Mutating a minibinder against a tautomerase cis-CaaD-like protein

The target is a tautomerase cis-CaaD-like domain-containing protein from Dothideales.

Target sequence, possibly a single domain: MPAYEVEHITRLTDDQKDQLAEAITKIHSQQFSTPKLFVNVRITDVSNHRTYVAGKQYKSNRIFAYVRHGPSRTQSDYDAVSNALEEAWNTIVPGTELRLVMFYGAIVAGMEAGLNIPPAGQDAAWIMENWDKFVERADAGDEHFKDLVEEYKGRN

Starting binder sequence: GAMDFMRSFLKKGVKDGIIDDDARKAAEKYVSENGREKLEKAKSKRRIVIIITSLMSEQGLSQDKQLALFFSQ

Predicted complex (target, then binder):
């Protein structure tokens, strides 16, 4: 359900982009119990954009996280994700700075893959309620839902 | 019945190391007090599990443990 926007001024290879998207997806899904299929990442080269800090032009690498927010999610939860994202950046794109990670807790509702998304903190209940639909889509040949079913298969 | 299944389900959660015995006892009490009618109306074991885990979530059970209980059946 989140949408992560990676804005980079550092040149990134396709492999680095793939690794960043994978790391963001894993970090978010582990922190908030969101299925990987419902973590969205967009990566944008903004090296030609004008950006400013303290009123002066300042080009930087940034991550903006548009997420659901609710009583189940704490400052500590967001700090843990921010720190993990910075660590992942430093590993994948060494010698460069990720200047900020910022959370926008403004997603109150939506549709994703033909399903109404749950409130923040109700991901597990939503997975359980929709599990038969996920299996049906996988059995009908949807490779994305096959991956989702496999993600949860054998958790016991 | 549904209440016997609930007790067995929670005991399996303890056996599998997902919850401890104090959490099992608290959940059994809370579910019995707040979920009996819903459990007795439920038409499948899966619905019963969803009702139990939803009530346990109200009492602070983490999402990871909810999923672990659901997929451990």
């Amino acid at each position: 359900m989140p949408a992560y926007e990676v804005e980079h001024i550092t040149r990134l290879t396709d492999d680095q982009k793939d690794q960043l998207a994978e790391a963001i997806t894993k970090i978010h899904s582990q922190q908030f119990s969101t299925p990987k299929l419902f973590v969205n990442v967009r990566i944008t080269d903004v090296s030609n954009h004008r950006t400013y800090v303290a009123g002066k032009q300042y080009k930087s690498n940034r991550i903006f996280a548009y997420v659901r927010h609710g009583p189940s999610r704490t400052q500590s939860d967001y700090d843990a994700v921010s720190n993990a994202l910075e660590e992942a950046w430093n590993t994948i794109v060494p010698g460069t700075e990720l200047r900020l990670v910022m959370f926008y807790g403004a997603i109150v509702a939506g549709m994703e893959a033909g399903l109404n998304i749950p409130p923040a903190g109700q991901d597990a209940a939503w997975i359980m309620e929709n599990w038969d639909k996920f299996v049906e889509r996988a059995d009908a040949g949807d490779e994305h839902f096959k991956d989702l079913v496999e993600e949860y298969k054998g958790r016991n | 019945g549904a209440m016997d299944f609930m007790r067995s389900f929670l005991k399996k959660g303890v056996k599998d190391g997902i919850i401890d015995d104090d959490a099992r006892k608290a959940a059994e009490k809370y579910v019995s007090e707040n979920g009996r009618e819903k459990l007795e109306k439920a038409k499948s074991k899966r619905r019963i599990v969803i009702i139990i885990t939803s009530l346990m979530s109200e009492q602070g059970l983490s999402q990871d443990k909810q999923l672990a209980l659901f997929f451990s059946q």

Every structure and binding effect here is a computed prediction, and none is a measurement.

We begin with p.Ile48Ala, which shortens a side chain in the binder's third helix that has no steady contact with the target. The mutant scores level with the starting design. Alanine makes no steady contact either, so the interface seems indifferent, and the start remains our parent sequence, the best design so far.

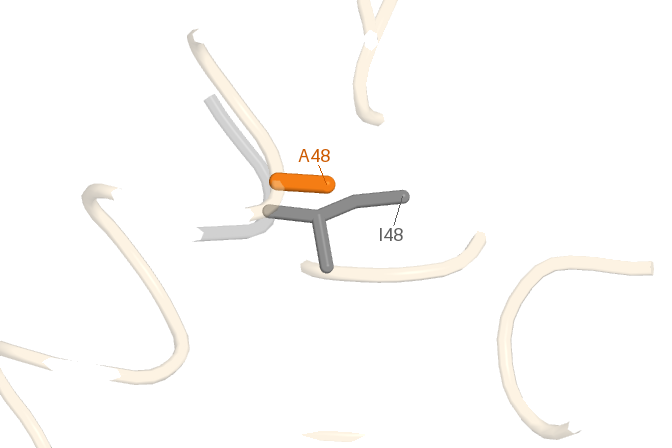
The site of p.Ile48Ala, with no target residue near enough to draw; close-ups show old side chains in gray, new ones in orange and target residues in blue. In every panel, a dashed line is a polar contact in that particular model; a bond that most other predictions lack is treated as absent in the text.

Next we combine p.Met6Leu, p.Leu67Phe and p.Phe71Leu. Met6, in the first helix, has no lasting target contact. In the fourth, Leu67 rests against the target's Ala124 and Ile127, while Phe71 meets its Trp131, Tyr152 and Arg155. The combination is predicted to destabilize the complex, and no reliable binding arrangement emerges. Shape may matter as well as hydrophobicity, though we cannot single out a mutation.

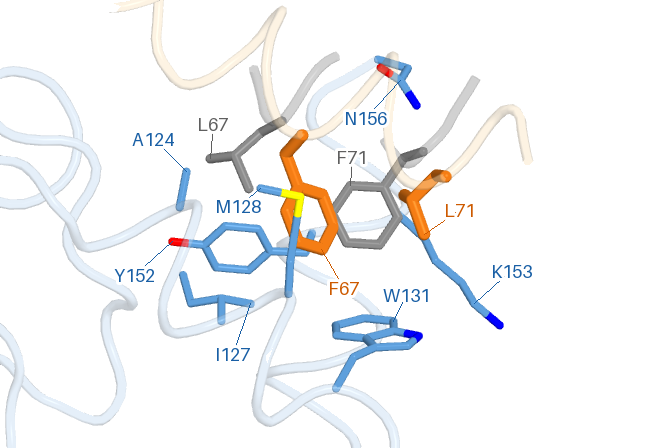
Mutations p.Leu67Phe and p.Phe71Leu near target residues including Ala124, Ile127, Trp131 and Tyr152.

Now take p.Asp64Ser, p.Phe71Ile and p.Gln73Thr. Asp64, in the fourth helix, hydrogen-bonds to the target's Ser33, Phe71 lies against the target's aromatic patch, and Gln73, at the binder's tip, grazes target Asn156. We get a large predicted loss and an uncertain placement. Removing the ring or the hydrogen bond could each contribute.

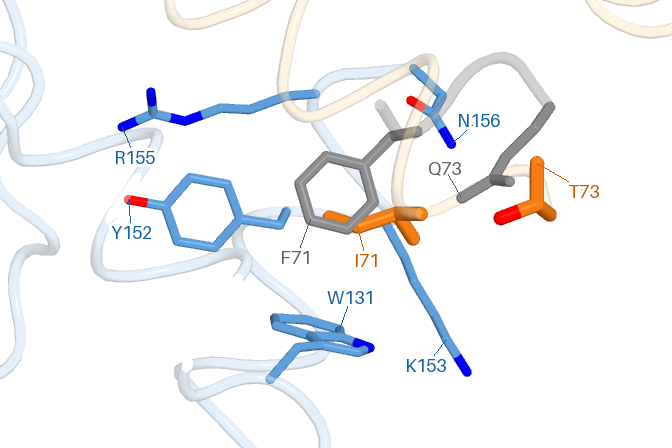
Mutations p.Phe71Ile and p.Gln73Thr near target Trp131, Tyr152, Arg155 and Asn156.

With p.Thr53Asp, we change a third-helix residue that only brushes the target's Met128. This mutant scores far below the parent sequence, with no dependable docking. A likely reason is that a carboxylate gives up favorable contact with water when pressed toward methionine, and gets little in return.

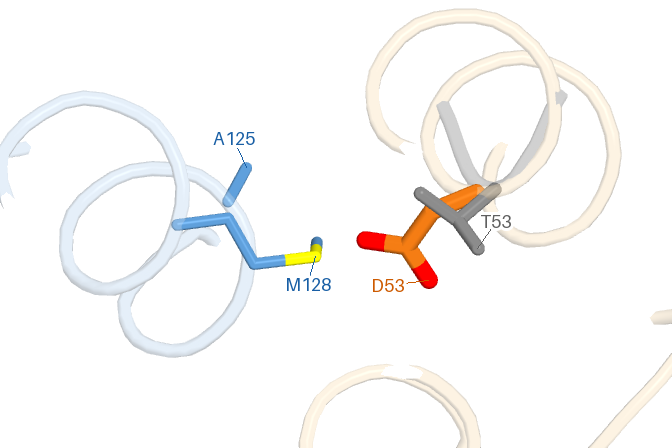
Mutation p.Thr53Asp, overlaid on the parent's pose, near target Ala125 and Met128.

Consider p.Arg46Val, p.Phe70Tyr and p.Ser72Glu together. Arg46, in the third helix, forms a salt bridge with target Asp132. In the fourth, Phe70 lies against target Met128 and Trp131, and the backbone of Ser72 hydrogen-bonds to target Asn156. The predicted loss is large, and the binder's position becomes unclear. A lost ion pair, a hydroxyl in a nonpolar site and an added negative charge are all possible causes.

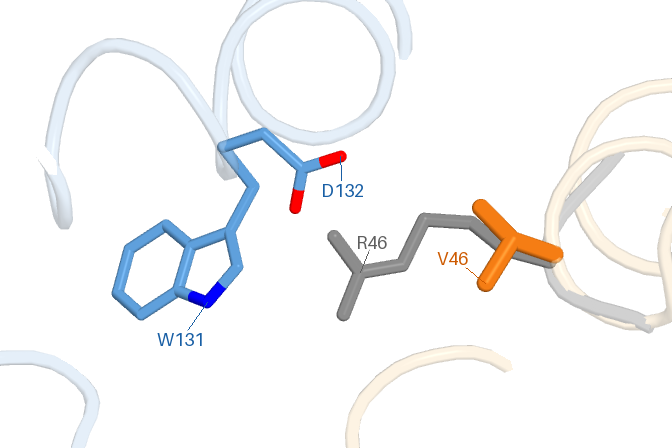
Mutation p.Arg46Val, overlaid on the parent's pose, near target Trp131 and Asp132.

The mutation p.Ile50Thr replaces a third-helix side chain that nestles against the target's Met128 and Glu129. It is predicted to destabilize the complex. Threonine keeps only a faint contact with Glu129, although the binder's Phe71 picks up target Ile127. The smaller, more polar residue probably leaves Met128 poorly covered.

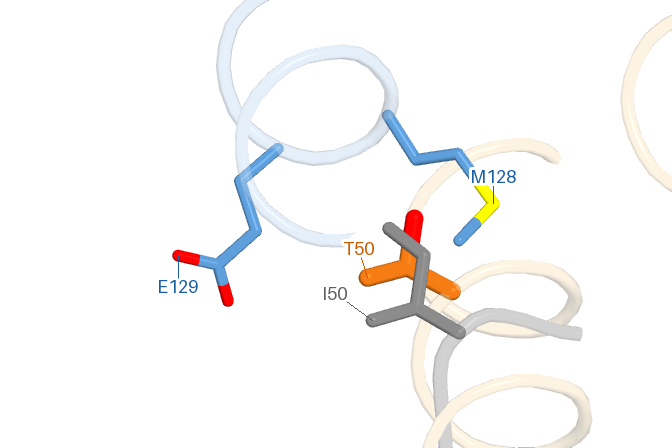
Mutation p.Ile50Thr beside target Met128 and Glu129.

One helical turn along, p.Ser54Asn alters a residue with no steady target contact. The result is a predicted gain, and this mutant becomes the parent sequence. Asparagine lightly touches target Ala125 and Met128, while the binder's Ile50 loses target Glu129 and its Phe71 loses target Arg155. Extra reach may help, but these contacts do not clearly explain the gain.

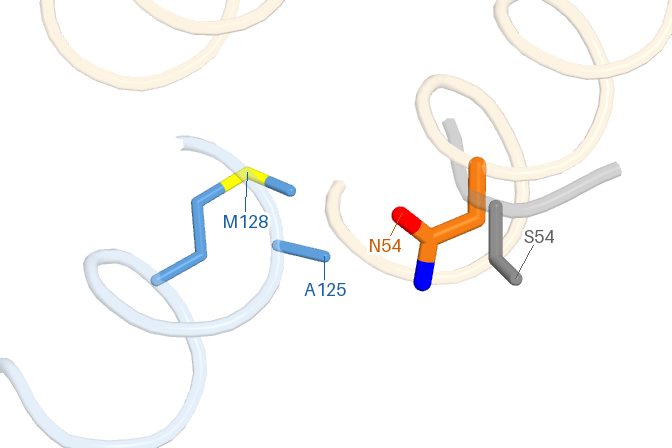
Mutation p.Ser54Asn beside target Ala125 and Met128.

At the same position, p.Asn54Met swaps the amide that skims target Ala125 and Met128 for a longer, nonpolar chain. It scores below the new parent sequence. Methionine makes only glancing contact with target Ala125 and Glu129. Perhaps this edge site suits a medium-sized polar residue, as the added length buys no firm packing.

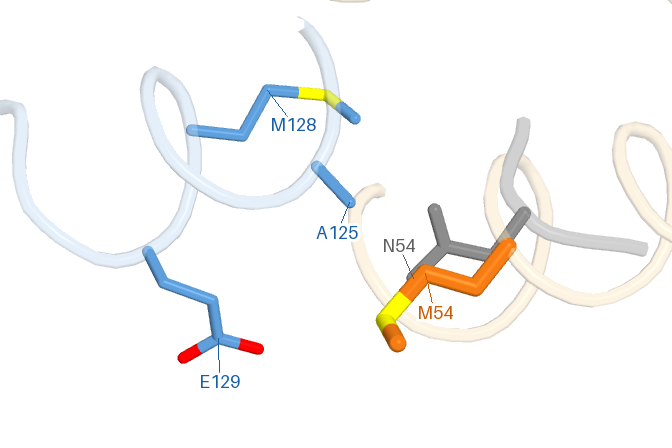
Mutation p.Asn54Met near target Ala125, Met128 and Glu129.

Over in the first helix, p.Asp4Glu lengthens an acidic residue that has no regular partner on the target. Predicted binding is essentially unchanged, so we keep the parent sequence. Glutamate carries the same charge and also stays clear of the interface.

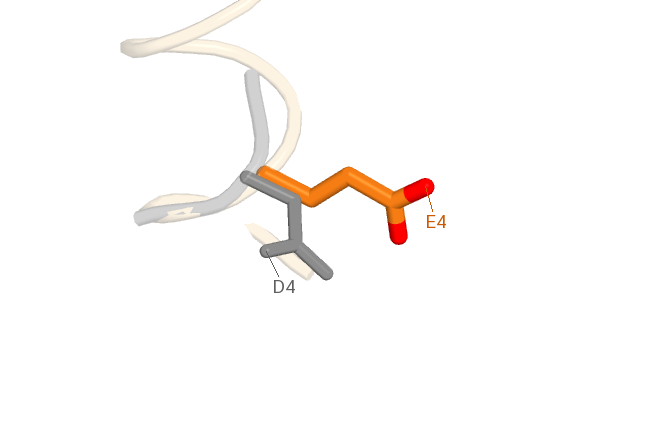
The site of p.Asp4Glu, with no target residue near enough to draw.

We turn to p.Asn54His, p.Asp64Ala and p.Leu67Ile. Asn54 brushes target Ala125 and Met128, and Leu67 contacts target Ala124 and Ile127. In this parent, Asp64 both hydrogen-bonds to target Ser33 and forms a salt bridge with target Arg155. The mutant is predicted to destabilize the complex greatly, leaving no credible pose. Alanine cannot make either polar interaction, but the other mutations may share responsibility.

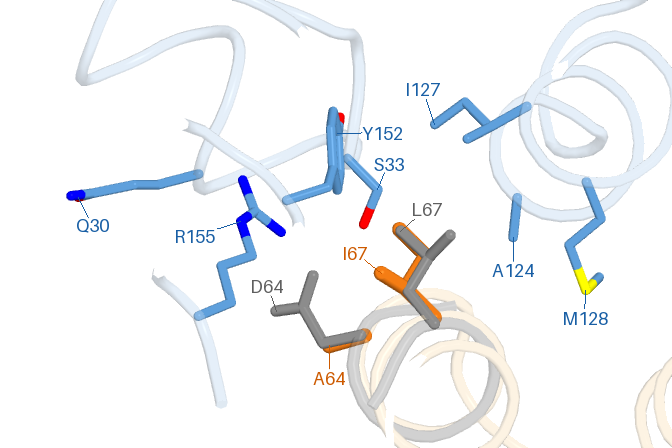
Mutations p.Leu67Ile and p.Asp64Ala near target residues including Ser33, Ala124, Ile127 and Arg155.

Along the fourth helix come p.Gln63Trp, p.Leu67Phe and p.Phe70Leu. Gln63 hydrogen-bonds to the target backbone at Phe32, Asp123 and Ala124, and fits against its Ser33 and Gly121. Leu67 meets target Ala124 and Ile127, and Phe70 covers target Met128 and Trp131. Together they score far below the parent sequence, without a trustworthy placement. Tryptophan may be too bulky for the glutamine's niche, though the other changes also reshape this face.

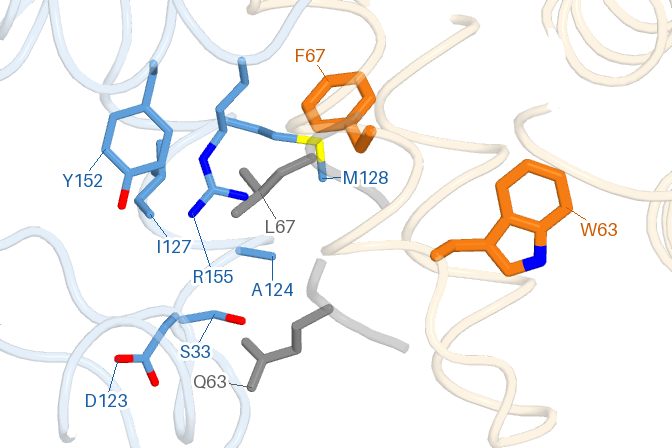
Mutations p.Gln63Trp and p.Leu67Phe, overlaid on the parent's pose, near target residues including Ser33, Asp123, Ala124 and Ile127.

Now we bring back p.Asp4Glu and p.Ile48Ala, alongside p.Thr53Ile. Of the old residues, only Thr53 reaches the target, grazing its Met128. This mutant is predicted to stabilize the complex, and all three mutations enter the parent sequence. Ile53 sits firmly against Met128, and the binder's Leu67 gains contact with target Arg155. Since the other mutations were each neutral earlier, isoleucine is the likely contributor, although it is not tested alone. A preference for nonpolar surface here would also fit the aspartate result.

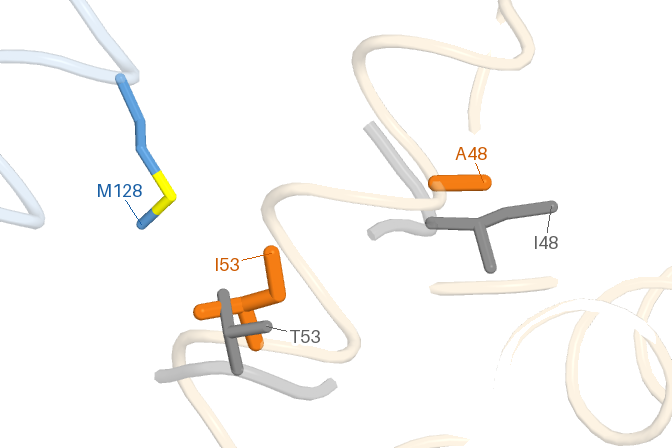
Mutations p.Thr53Ile and p.Ile48Ala, with target Met128.

Our next mutant carries p.Arg47Glu, p.Asp64Glu and p.Phe70Ile. Arg47, in the third helix, forms a salt bridge with target Glu129, Asp64 bonds to target Ser33, and Phe70 lies on target Met128 and Trp131. A large predicted loss follows, and the docking is unresolved. Reversing the charge opposite Glu129 could create repulsion, but we cannot separate that from the longer acid or the missing ring.

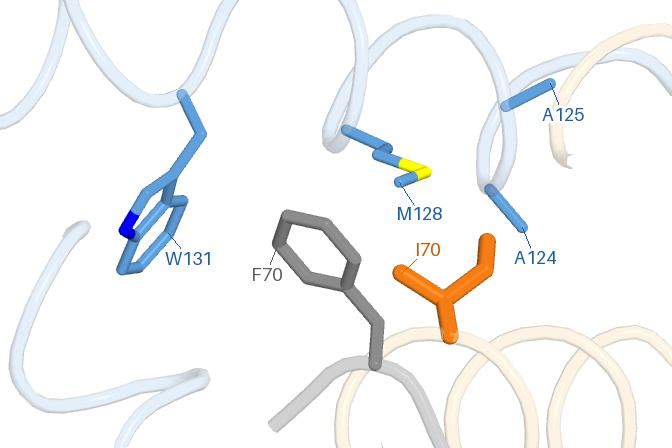
Mutation p.Phe70Ile near target Ala124, Ala125, Met128 and Trp131.

Then we have p.Ile53Arg, p.Leu67Ile and p.Phe71Asn. Ile53 covers target Met128, Leu67 contacts target Ala124, Ile127 and Arg155, and Phe71 meets target Ile127, Trp131 and Tyr152. The mutant scores far below the parent sequence and has no convincing bound arrangement. Putting charged and polar groups onto these nonpolar patches is a plausible cause, with the individual shares unknown.

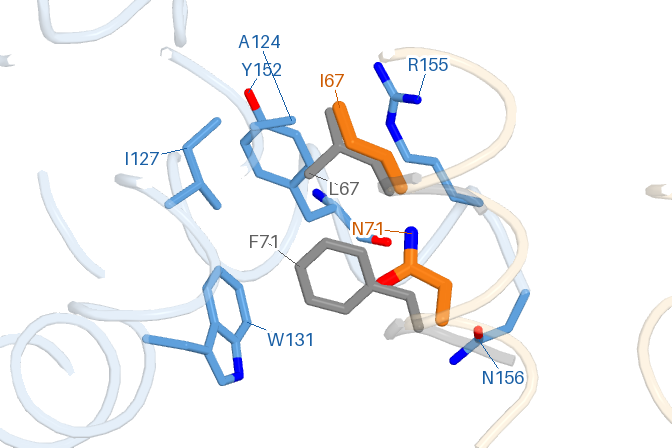
Mutations p.Leu67Ile and p.Phe71Asn, overlaid on the parent's pose, near target residues including Ala124, Ile127, Trp131 and Tyr152.

On its own, p.Arg46Gln removes the positive charge that pairs with the target's Asp132. It yields a predicted gain, and we carry it into the parent sequence. Glutamine keeps the same partner through a hydrogen bond. A shorter, neutral side chain may be easier to hold in place, though the contacts alone do not show why it is preferred.

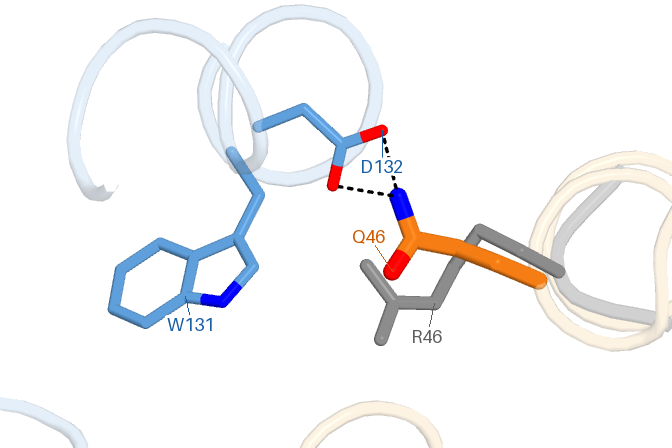
Mutation p.Arg46Gln beside target Trp131 and Asp132.

Staying there, p.Gln46Val replaces the amide bonded to target Asp132 with a small, branched hydrocarbon. This time we see a predicted loss. Valine has no lasting contact with the target. Taken together, the variants suggest that position 46 needs reach and a hydrogen-bond donor, but need not be charged.

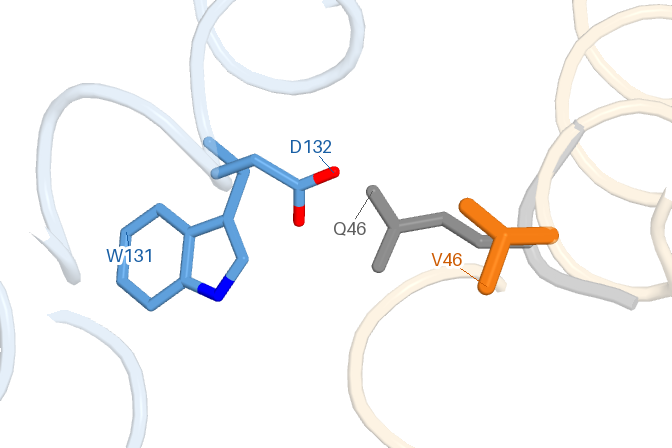
Mutation p.Gln46Val near target Trp131 and Asp132.

With p.Gln63Glu, we put a charge on the residue that fits against target Ser33, Gly121 and Ala124 and hydrogen-bonds to the backbone of Asp123 and Ala124. The mutant scores about the same as the parent sequence, which we retain. Glutamate preserves those contacts, presumably because it has a similar shape and also accepts hydrogen bonds. Repulsion from nearby target Asp123 may offset any benefit.

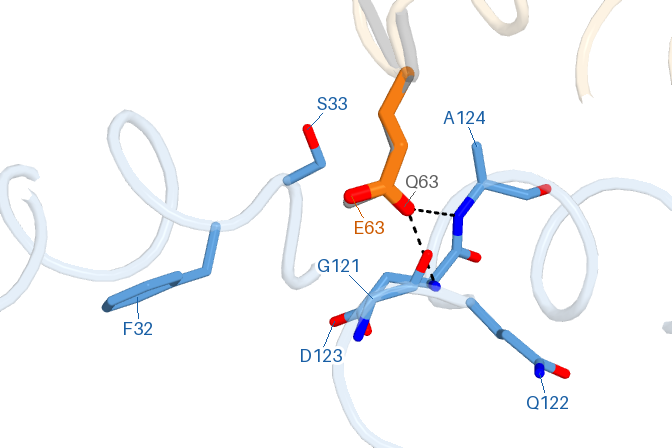
Mutation p.Gln63Glu among target residues including Ser33, Gly121, Asp123 and Ala124.

The mutation p.Arg47Val takes away the side chain that forms the salt bridge to target Glu129. The change is predicted to destabilize the complex. Valine finds no steady partner, which suggests that arginine's length and positive charge are useful here.

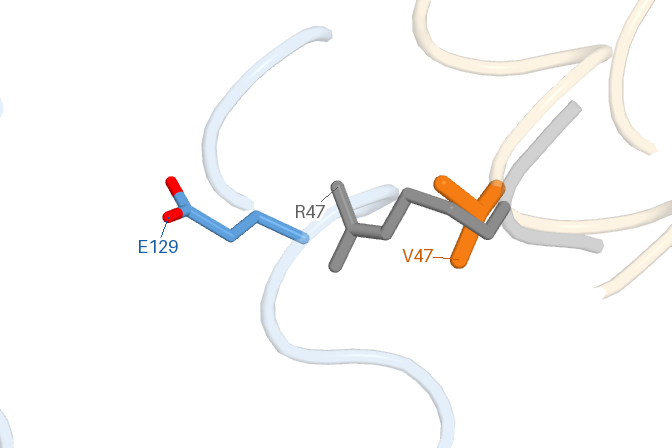
Mutation p.Arg47Val near target Glu129.

Consider now p.Ile50Thr, p.Asp64Phe and p.Leu67Tyr. Ile50 rests on target Met128, Asp64 bonds to target Ser33 and Arg155, and Leu67 contacts target Ala124, Ile127 and Arg155. The predicted loss is large, with no reliable placement. Threonine was already unfavorable alone, and the new rings may add crowding while sacrificing the aspartate's polar bonds.

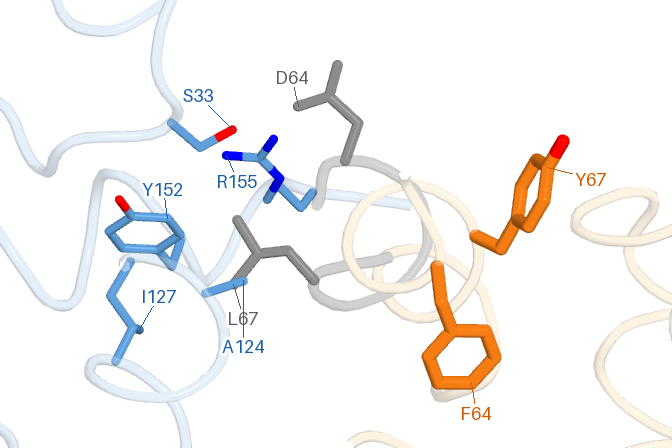
Mutations p.Leu67Tyr and p.Asp64Phe, overlaid on the parent's pose, near target residues including Ser33, Ala124, Ile127 and Arg155.

The best design overall therefore carries p.Asp4Glu, p.Arg46Gln, p.Ile48Ala, p.Thr53Ile and p.Ser54Asn. It scores far above the start in predicted binding, and its interface is modelled with confidence.

Final binder sequence: GAMEFMRSFLKKGVKDGIIDDDARKAAEKYVSENGREKLEKAKSKQRAVIIIINLMSEQGLSQDKQLALFFSQ

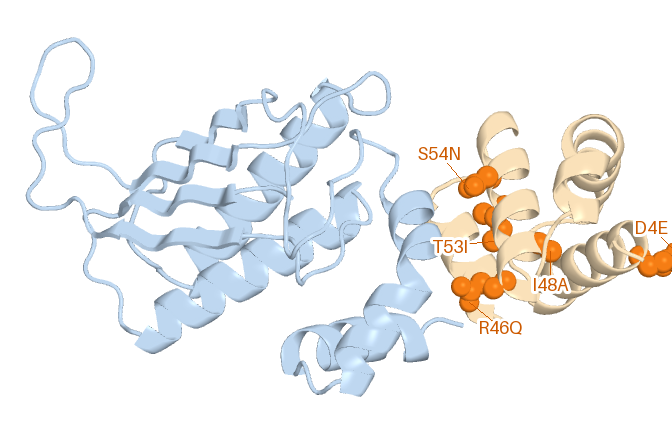
The whole final complex, with the target in pale blue, the binder in pale orange and side chains that differ from the start as orange spheres.

So what does this target want? The predictions favor a nonpolar core supplied by the binder's third and fourth helices. Ile50 and Ile53 cover target Met128, and Phe70 spans target Met128 and Trp131. Leu67 fits against target Ala124, Ile127 and Arg155, while Phe71 meets target Ile127, Trp131, Tyr152 and Arg155. Gln66, never varied, adds contact with target Ala124.

Around that core, they favor matched polar groups on the binder: glutamine at 46 for target Asp132, arginine at 47 for target Glu129, glutamine or glutamate at 63 for the target backbone at Asp123 and Ala124, and aspartate at 64 for target Ser33 and Arg155. At 54, asparagine is preferred to serine or methionine.

They argue against aspartate at binder position 53, threonine at 50, and valine at 46 or 47. Every mutant altering 64, 67, 70 or 71 also brings a predicted loss, but always with several mutations at once, so keeping those residues is prudent even though their individual importance remains untested.